Nanobody variants against a DUF4242 protein

The target is a DUF4242 domain-containing protein from Pseudomonadota: MPKFIIQRDIPEIGSADDAALSAAAAKSNEVLSAMQAEQKDINWEHSYVAGDQTFCVYSCASEDLIHEHSERSGFPASTISEVKNHIDPSTANS

The starting binder is a nanobody of 121 residues: QWQLVESGGGLVQAGGSLRLSCTASGFTYRVYMMGWYRQTAGNEREWVALIMLIGITFYADSVKGRFTISRDNAKNTVYLQMNSLKPEDTAVYYCTADEWSVRRRYQKEYWGQGTPVTVSS

Predicted starting complex, target first:
């Protein structure tokens, strides 16, 4: 399953309180559940929330599904990057 | 041609209330976020309140509990209800709108002309 990192430019999102973040997650889950009921293979793994942007990690069959989720949810998808590899400190020992 | 039409500013005594409005029109793509920033003379603009198209709201700590942002999608208008106003709320308030399209790789922020608010002691 391809993995994608979506950067979403959302001014002041890092200052959002727990209620706002919970509402955002609930909206994302609502759209994902609807898409999955339509037999679309898309899964949200987790997100990091920075000051003015989020970095969202998704596993899905194609980039087009990320565009559809963005349009249906109303969350921007400012940059979509397919994960090609993973490295960590132990990679230096290969 | 895009427009952000602001109204509702003025002079009010401390403890009073004002309601700002901003109507967005003429944008090519969907406007996913609107809100207000404010600026005093000689200072950088500071964030006040933002509302996403889907209704999620964020507030700066300095206004939380006193200000409420809302949106009327039928009128394409956002409102800032400002209660319990303090002299330190005196500023020019700028409406903002964030427009984007994923398929066109386009995202841009737009600013209104500004609405003066003066809160007297």
């Amino acid at each position: 399953m391809p993995k994608f990192i979506i950067q979403r430019d959302i001014p002041e999102i890092g200052s959002a309180d727990d209620a706002a973040l919970s509402a955002a997650a609930a909206k994302s889950n609502e759209v994902l559940s609807a898409m999955q009921a339509e037999q679309k293979d898309i899964n949200w793994e987790h997100s990091y929330v920075a000051g003015d942007q989020t970095f969202c990690v998704y596993s899905c069959a194609s980039e087009d599904l990320i565009h559809e989720h963005s349009e249906r949810s109303g969350f921007p998808a400012s940059t979509i990057s397919e994960v090609k590899n993973h490295i960590d400190p132990s990679t230096a020992n290969s | 041609q895009w427009q952000l039409v602001e109204s509702g500013g003025g002079l009010v005594q401390a403890g009073g209330s004002l309601r700002l409005s901003c109507t967005a029109s003429g944008f090519t793509y969907r406007v996913y976020m609107m809100g207000w920033y404010r600026q005093t003379a000689g200072n950088e603009r500071e964030w006040v309140a933002l509302i996403m198209l889907i209704g999620i709201t964020f507030y700066a700590d300095s206004v939380k509990g006193r200000f409420t942002i809302s949106r009327d999608n039928a009128k394409n208008t956002v409102y800032l209800q400002m209660n319990s106003l303090k002299p330190e709320d005196t500023a020019v308030y700028y409406c903002t709108a964030d427009e984007w399209s994923v398929r066109r790789r386009y995202q841009k922020e737009y600013w209104g002309q500004g609405t003066p608010v003066t809160v007297s002691s």

Numbering is sequential along each chain, not by an antibody scheme. The binder's CDR2 lies against target A20, A23, A24 and F75 and, with CDR1 and the framework, meets the target's I10–E12 loop. CDR3 covers target H67, S70 and E71 on a helix, P76 and A77 in a loop, and strand residues D9 and S78. All structures and binding effects here are computed rather than measured. Each trial edits the best design so far, called the parent.

Problem 1. Is Y32I/W100Y predicted to make the nanobody a weaker binder?

Solution. No, a stronger one, and it becomes the parent. In CDR1, Y32 only grazes target G74, whereas I32 rests against P76. In CDR3, Y100 loses the tryptophan's contact with target F75 but keeps P76 and hydrogen-bonds to S70 and the A77 backbone. Either edit may improve the fit around this loop.

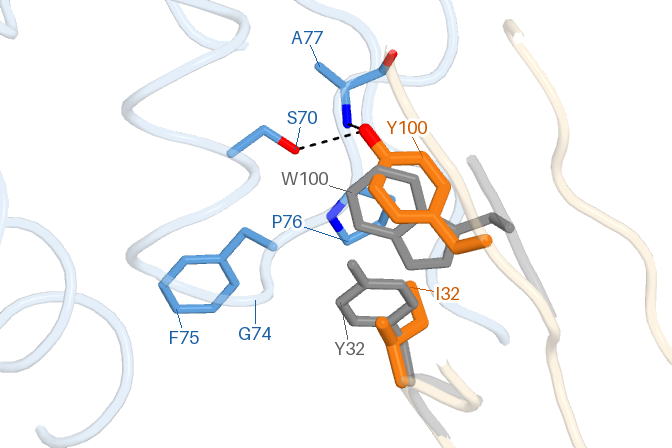
Y32I/W100Y beside target S70, P76 and A77, with old side chains gray, new ones orange and target residues blue. Each close-up shows one of several predicted models, with close polar atoms joined by dashes; the text counts only contacts that most of the models share.

Problem 2. Is I54V/F58M expected to increase affinity for the target?

Solution. No; little change is expected, and the parent stays. In CDR2, V54 keeps target K27 but loses F75, while M58 keeps target I13 and A16 but loses E12. Both remain hydrophobic, which may preserve enough packing.

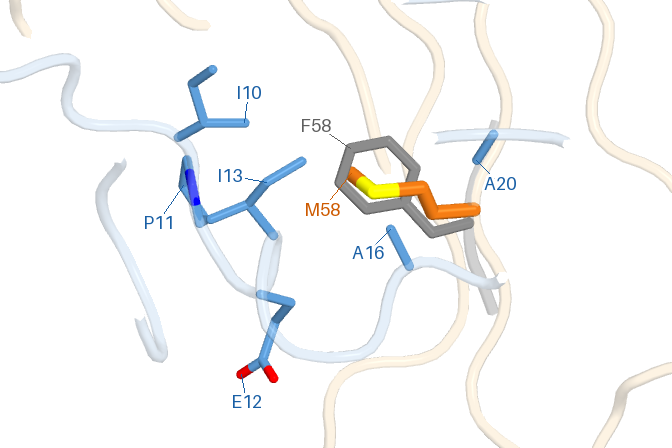
F58M near target E12, I13 and A16.

Problem 3. In the prediction, does the R103T/Q107S variant hold onto the target as well as before?

Solution. Yes, about as well, so the parent stays. The shorter CDR3 side chains give up R103's salt bridge to target E71 and Q107's hydrogen bonds to target D9 and S78. Binder R30 now pairs with E71, perhaps compensating.

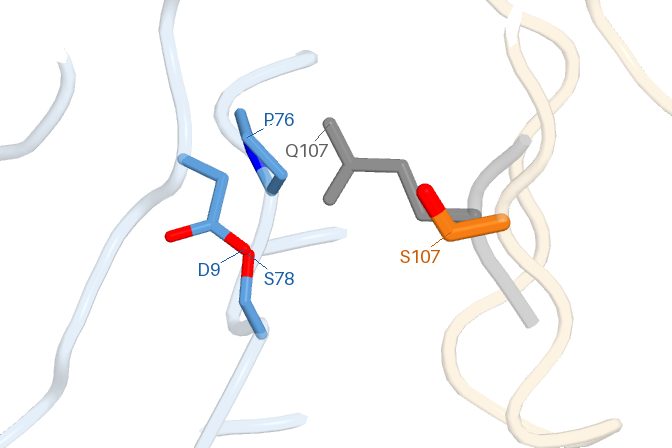
Q107S near target D9, P76 and S78.

Problem 4. Does M33I/D98I weaken predicted binding?

Solution. No, it strengthens it, and both edits carry forward. In CDR1, I33 keeps target I10 but releases P11. That proline now meets I98 in CDR3, where the aspartate had no lasting contact, and binder Y37 gains a hydrogen bond to target E12. A nonpolar side chain plausibly suits the proline ring better than a charge, though neither edit is tested alone.

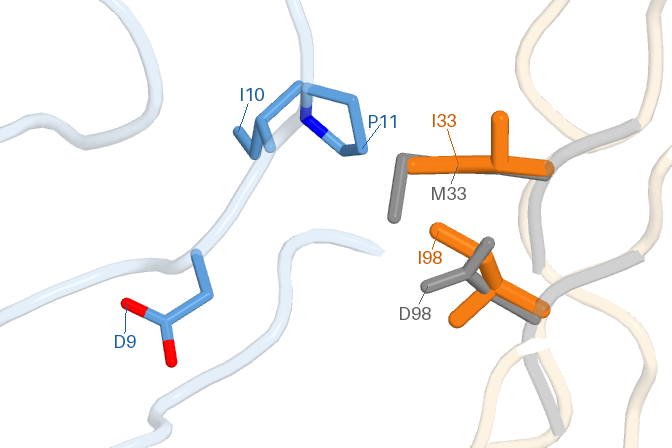
M33I/D98I beside target D9, I10 and P11.

Problem 5. Is I98Y/Y100F expected to raise affinity?

Solution. No; it is expected to stay about level, and the parent is kept. Y98 trades packing against target P11 for a hydrogen bond to the D9 backbone. F100, lacking a hydroxyl, loses the bonds to target S70 and A77 but still lies against P76 and A77. Those bonds may be dispensable, or the edits may offset each other.

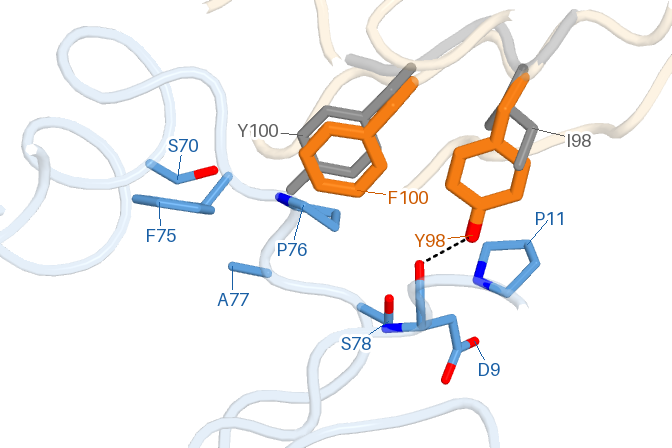
I98Y/Y100F with target D9, P11, S70, P76 and A77.

Problem 6. Is the I98L/Y100Q variant predicted to hold on as well as the parent?

Solution. No, far less well, and it is dropped. L98 loses target P11 and only brushes D9. Q100 keeps target P76 but loses the A77 packing and the tyrosine's hydrogen bonds. Loosening both patches together may be costly, but the contacts do not show which edit matters more.

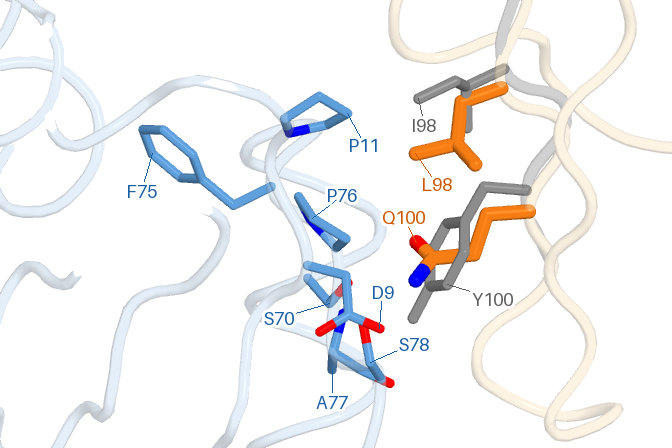
I98L/Y100Q with target D9, P11, P76 and A77.

Problem 7. Does I56V/T57V make this a weaker binder in the model?

Solution. No, predicted binding is essentially unchanged, as is the parent. In CDR2, V56 no longer reaches target F75 but still covers A20, A23 and A24, which apparently suffices. Binder position 57 only skims A20 with either side chain.

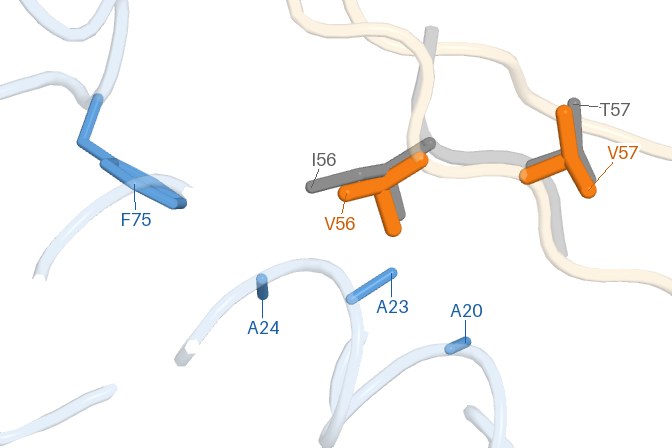
I56V/T57V facing target A20, A23, A24 and F75.

Problem 8. Is an increase in affinity expected from V102A/R103K?

Solution. No; about the same affinity is expected, and the parent stays. In CDR3, A102 retains target H67 and E71 but loses S70, and K103 lacks the arginine's contact with E71. Binder R105 picks up target H67, possibly making up the difference.

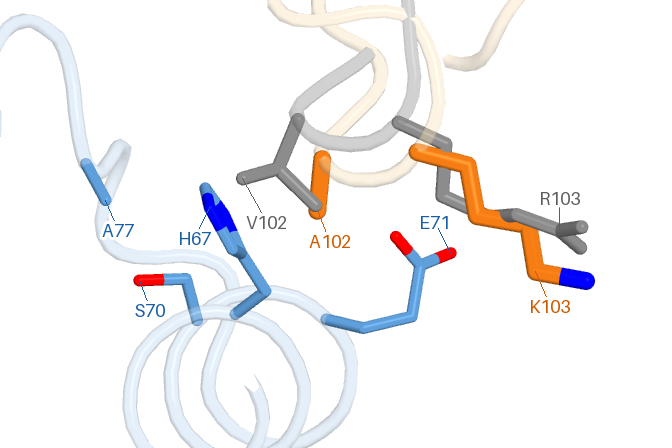
V102A/R103K beside target H67, S70 and E71.

Problem 9. As modelled, does the F58R/V102R variant keep the parent's grip on the target?

Solution. No, it holds on far less well and is set aside. In the parent, F58 lies against target E12 and A16, and V102 against target H67, S70 and E71. The variant cannot be placed reliably, so its contacts are unknown. Long, charged side chains may fit poorly at one or both sites, despite the nearby glutamates.

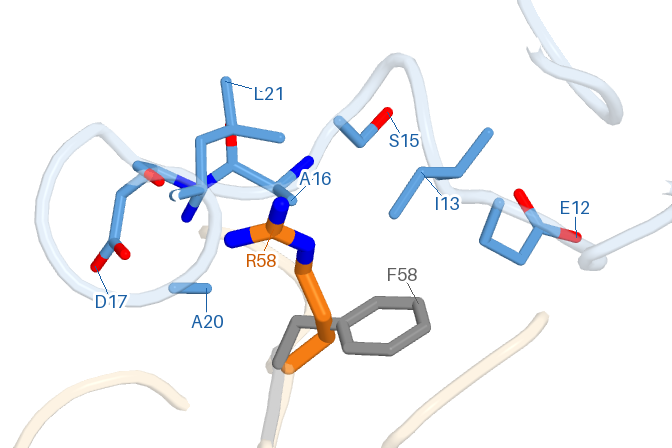
F58R, overlaid on the parent's pose, near target E12, I13 and A16.

Problem 10. Is I56W/Y100F predicted to weaken binding?

Solution. Yes, and the parent stays. W56 keeps the isoleucine's partners and adds target I13 and a hydrogen bond to the A20 backbone. F100 loses the bonds to target S70 and A77, and binder I33 loses target I10. Since Y100F is tolerated alongside I98Y, the bulky tryptophan is the likelier cause, despite its added contacts.

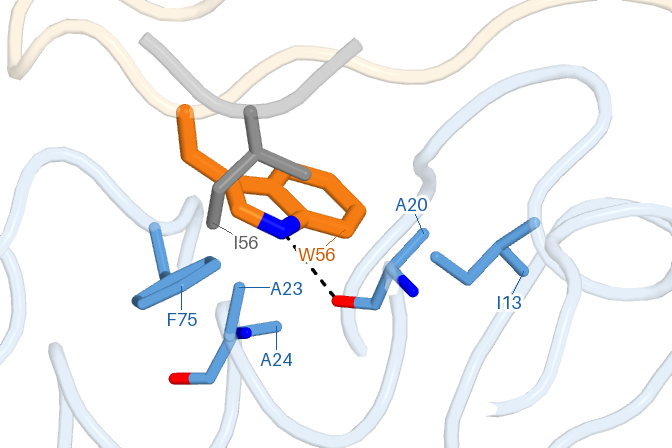
I56W among target I13, A20, A23, A24 and F75.

Problem 11. Is I54A/E109R expected to increase affinity?

Solution. Yes, an increase is expected, and this variant becomes the parent. A54 keeps target K27 and gives up F75. In CDR3, E109 has no stable partner, whereas R109 lies against target P11. Binder Y37 and M52 add packing with target E12 and I10, respectively. A positive charge may also suit the acidic D9 and E12 flanking P11, but the two edits' effects cannot be separated.

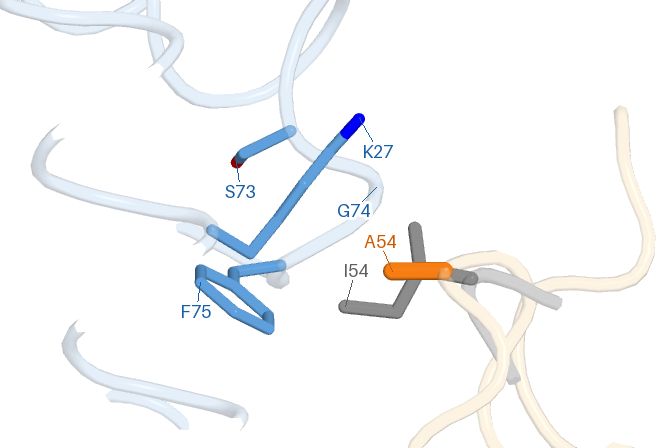
I54A near target K27 and F75.

Problem 12. Is the I33R/R105K variant predicted to hold the target as well as before?

Solution. No, much less well, and it is discarded. The parent's I33 touches target I10, and its R105, in CDR3, forms a salt bridge with target E63. No dependable pose emerges for the variant. Forcing a charge against nonpolar I10 is a plausible cause, as R105K is chemically the milder edit.

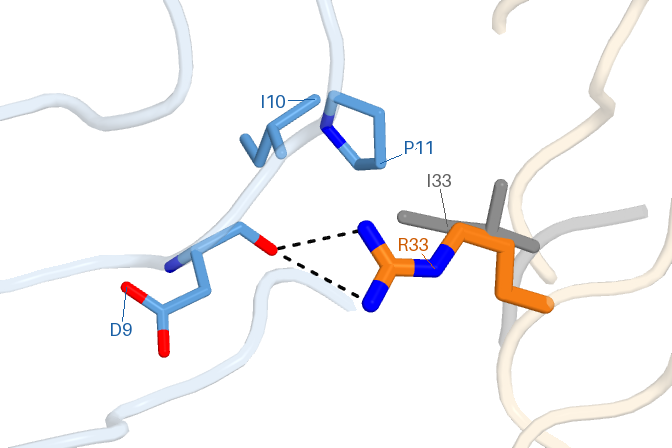
I33R beside target D9, I10 and P11.

Problem 13. Does L50N/R109S make predicted binding weaker?

Solution. No, it is about the same, and the parent remains. In CDR2, N50 replaces the leucine's packing against target P11 and E12 with a hydrogen bond to the P11 backbone. S109 loses P11, and binder Y37 loses E12. The new bond may compensate, or those contacts may contribute little.

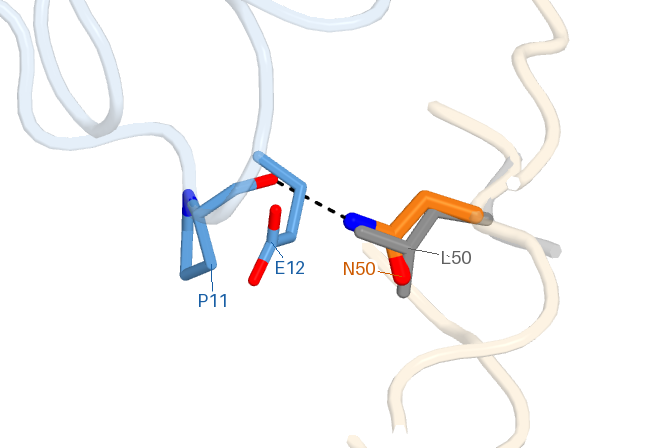
L50N next to target P11 and E12.

Problem 14. Is L50Y/I56T expected to improve affinity?

Solution. No; a decrease is expected, so the parent stays. Y50 meets target P11 and E12 as the leucine does, though binder Y37 loses its packing with E12. T56 keeps target A24 but loses A20, A23 and F75. A small polar residue probably covers this hydrophobic patch poorly, although Y50 may share the blame.

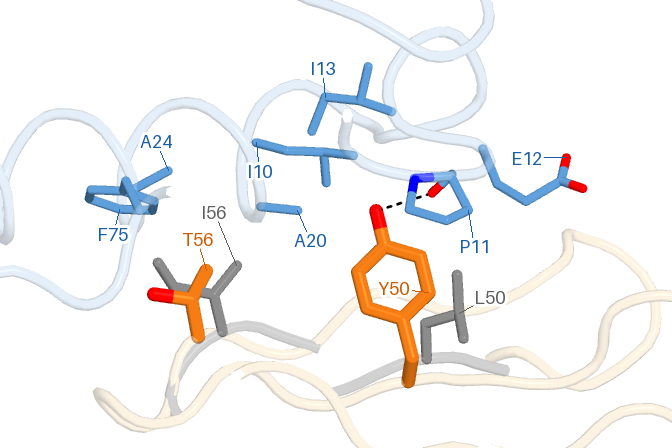
L50Y/I56T with target P11, E12, A20, A24 and F75.

Problem 15. In the prediction, does the Y100N/R103K variant still hold on as well?

Solution. Yes, about as well, and the parent is retained. N100 loses target A77 and scarcely reaches P76, while K103 gives up the arginine's bonds to target H67 and E71. The contacts do not explain why these losses cost so little.

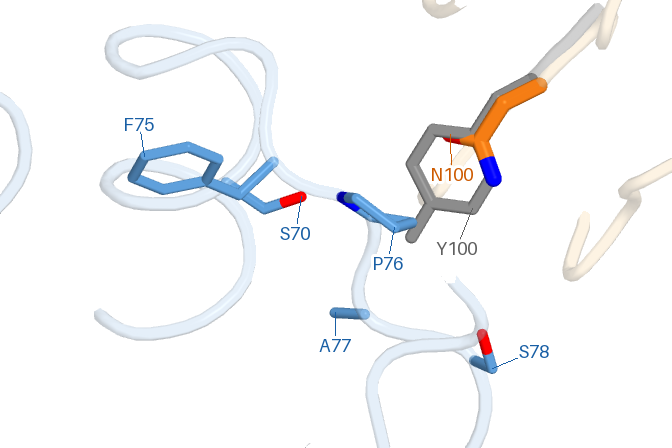
Y100N near target S70, P76 and A77.

Problem 16. Is R103H/R105K predicted to give a weaker binder?

Solution. No, binding is about unchanged, and the parent stays. H103 loses target H67 and exchanges the salt bridge to E71 for a hydrogen bond. K105 loses the bridge to target E63. These charge pairs seem to add little, perhaps because water competes for them.

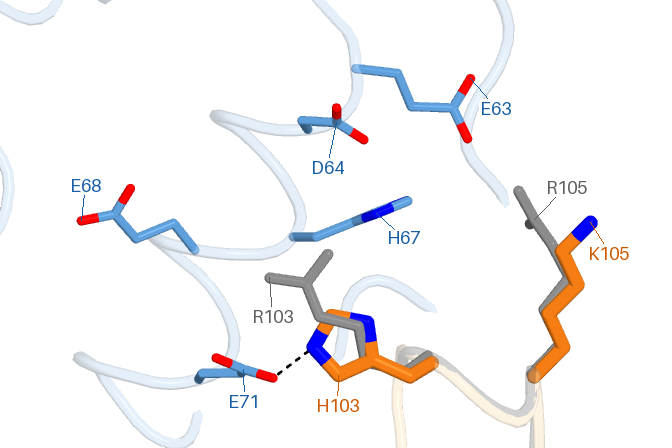
R103H/R105K beside target E63, H67 and E71.

The best design is that of trial 11, carrying Y32I/M33I/I54A/D98I/W100Y/E109R and predicted to bind far better than the start: QWQLVESGGGLVQAGGSLRLSCTASGFTYRVIIMGWYRQTAGNEREWVALIMLAGITFYADSVKGRFTISRDNAKNTVYLQMNSLKPEDTAVYYCTAIEYSVRRRYQKRYWGQGTPVTVSS

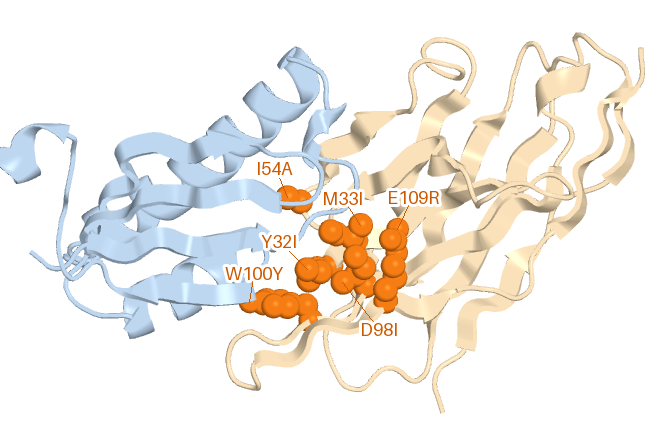
The whole final complex, with the target pale blue, the binder pale orange and side chains that differ from the start as orange spheres.

The predictions favor largely nonpolar cover for the target's I10–E12 loop, supplied by binder I33, L50, M52 and I98, with Y37 and R109 alongside. Backbone hydrogen bonds from binder N50 or Y98 appear to be acceptable substitutes. Over target A20, A23 and A24, they favor a modest aliphatic residue, isoleucine or valine, at binder position 56. Nearby, phenylalanine or methionine serves at 58, and 54 can be small.

Around target P76 and A77, the favored design uses I32 and Y100, although an aromatic ring at 100 is not essential. Binder position 102 accepts valine or alanine, and the polar contacts of 103, 105 and 107 appear replaceable.

The predictions disfavor variants with arginine at binder packing positions 33, 58 and 102, those with tryptophan or threonine at 56, and the I98L/Y100Q pair. Because every trial combines two edits, each preference at a single position remains an inference.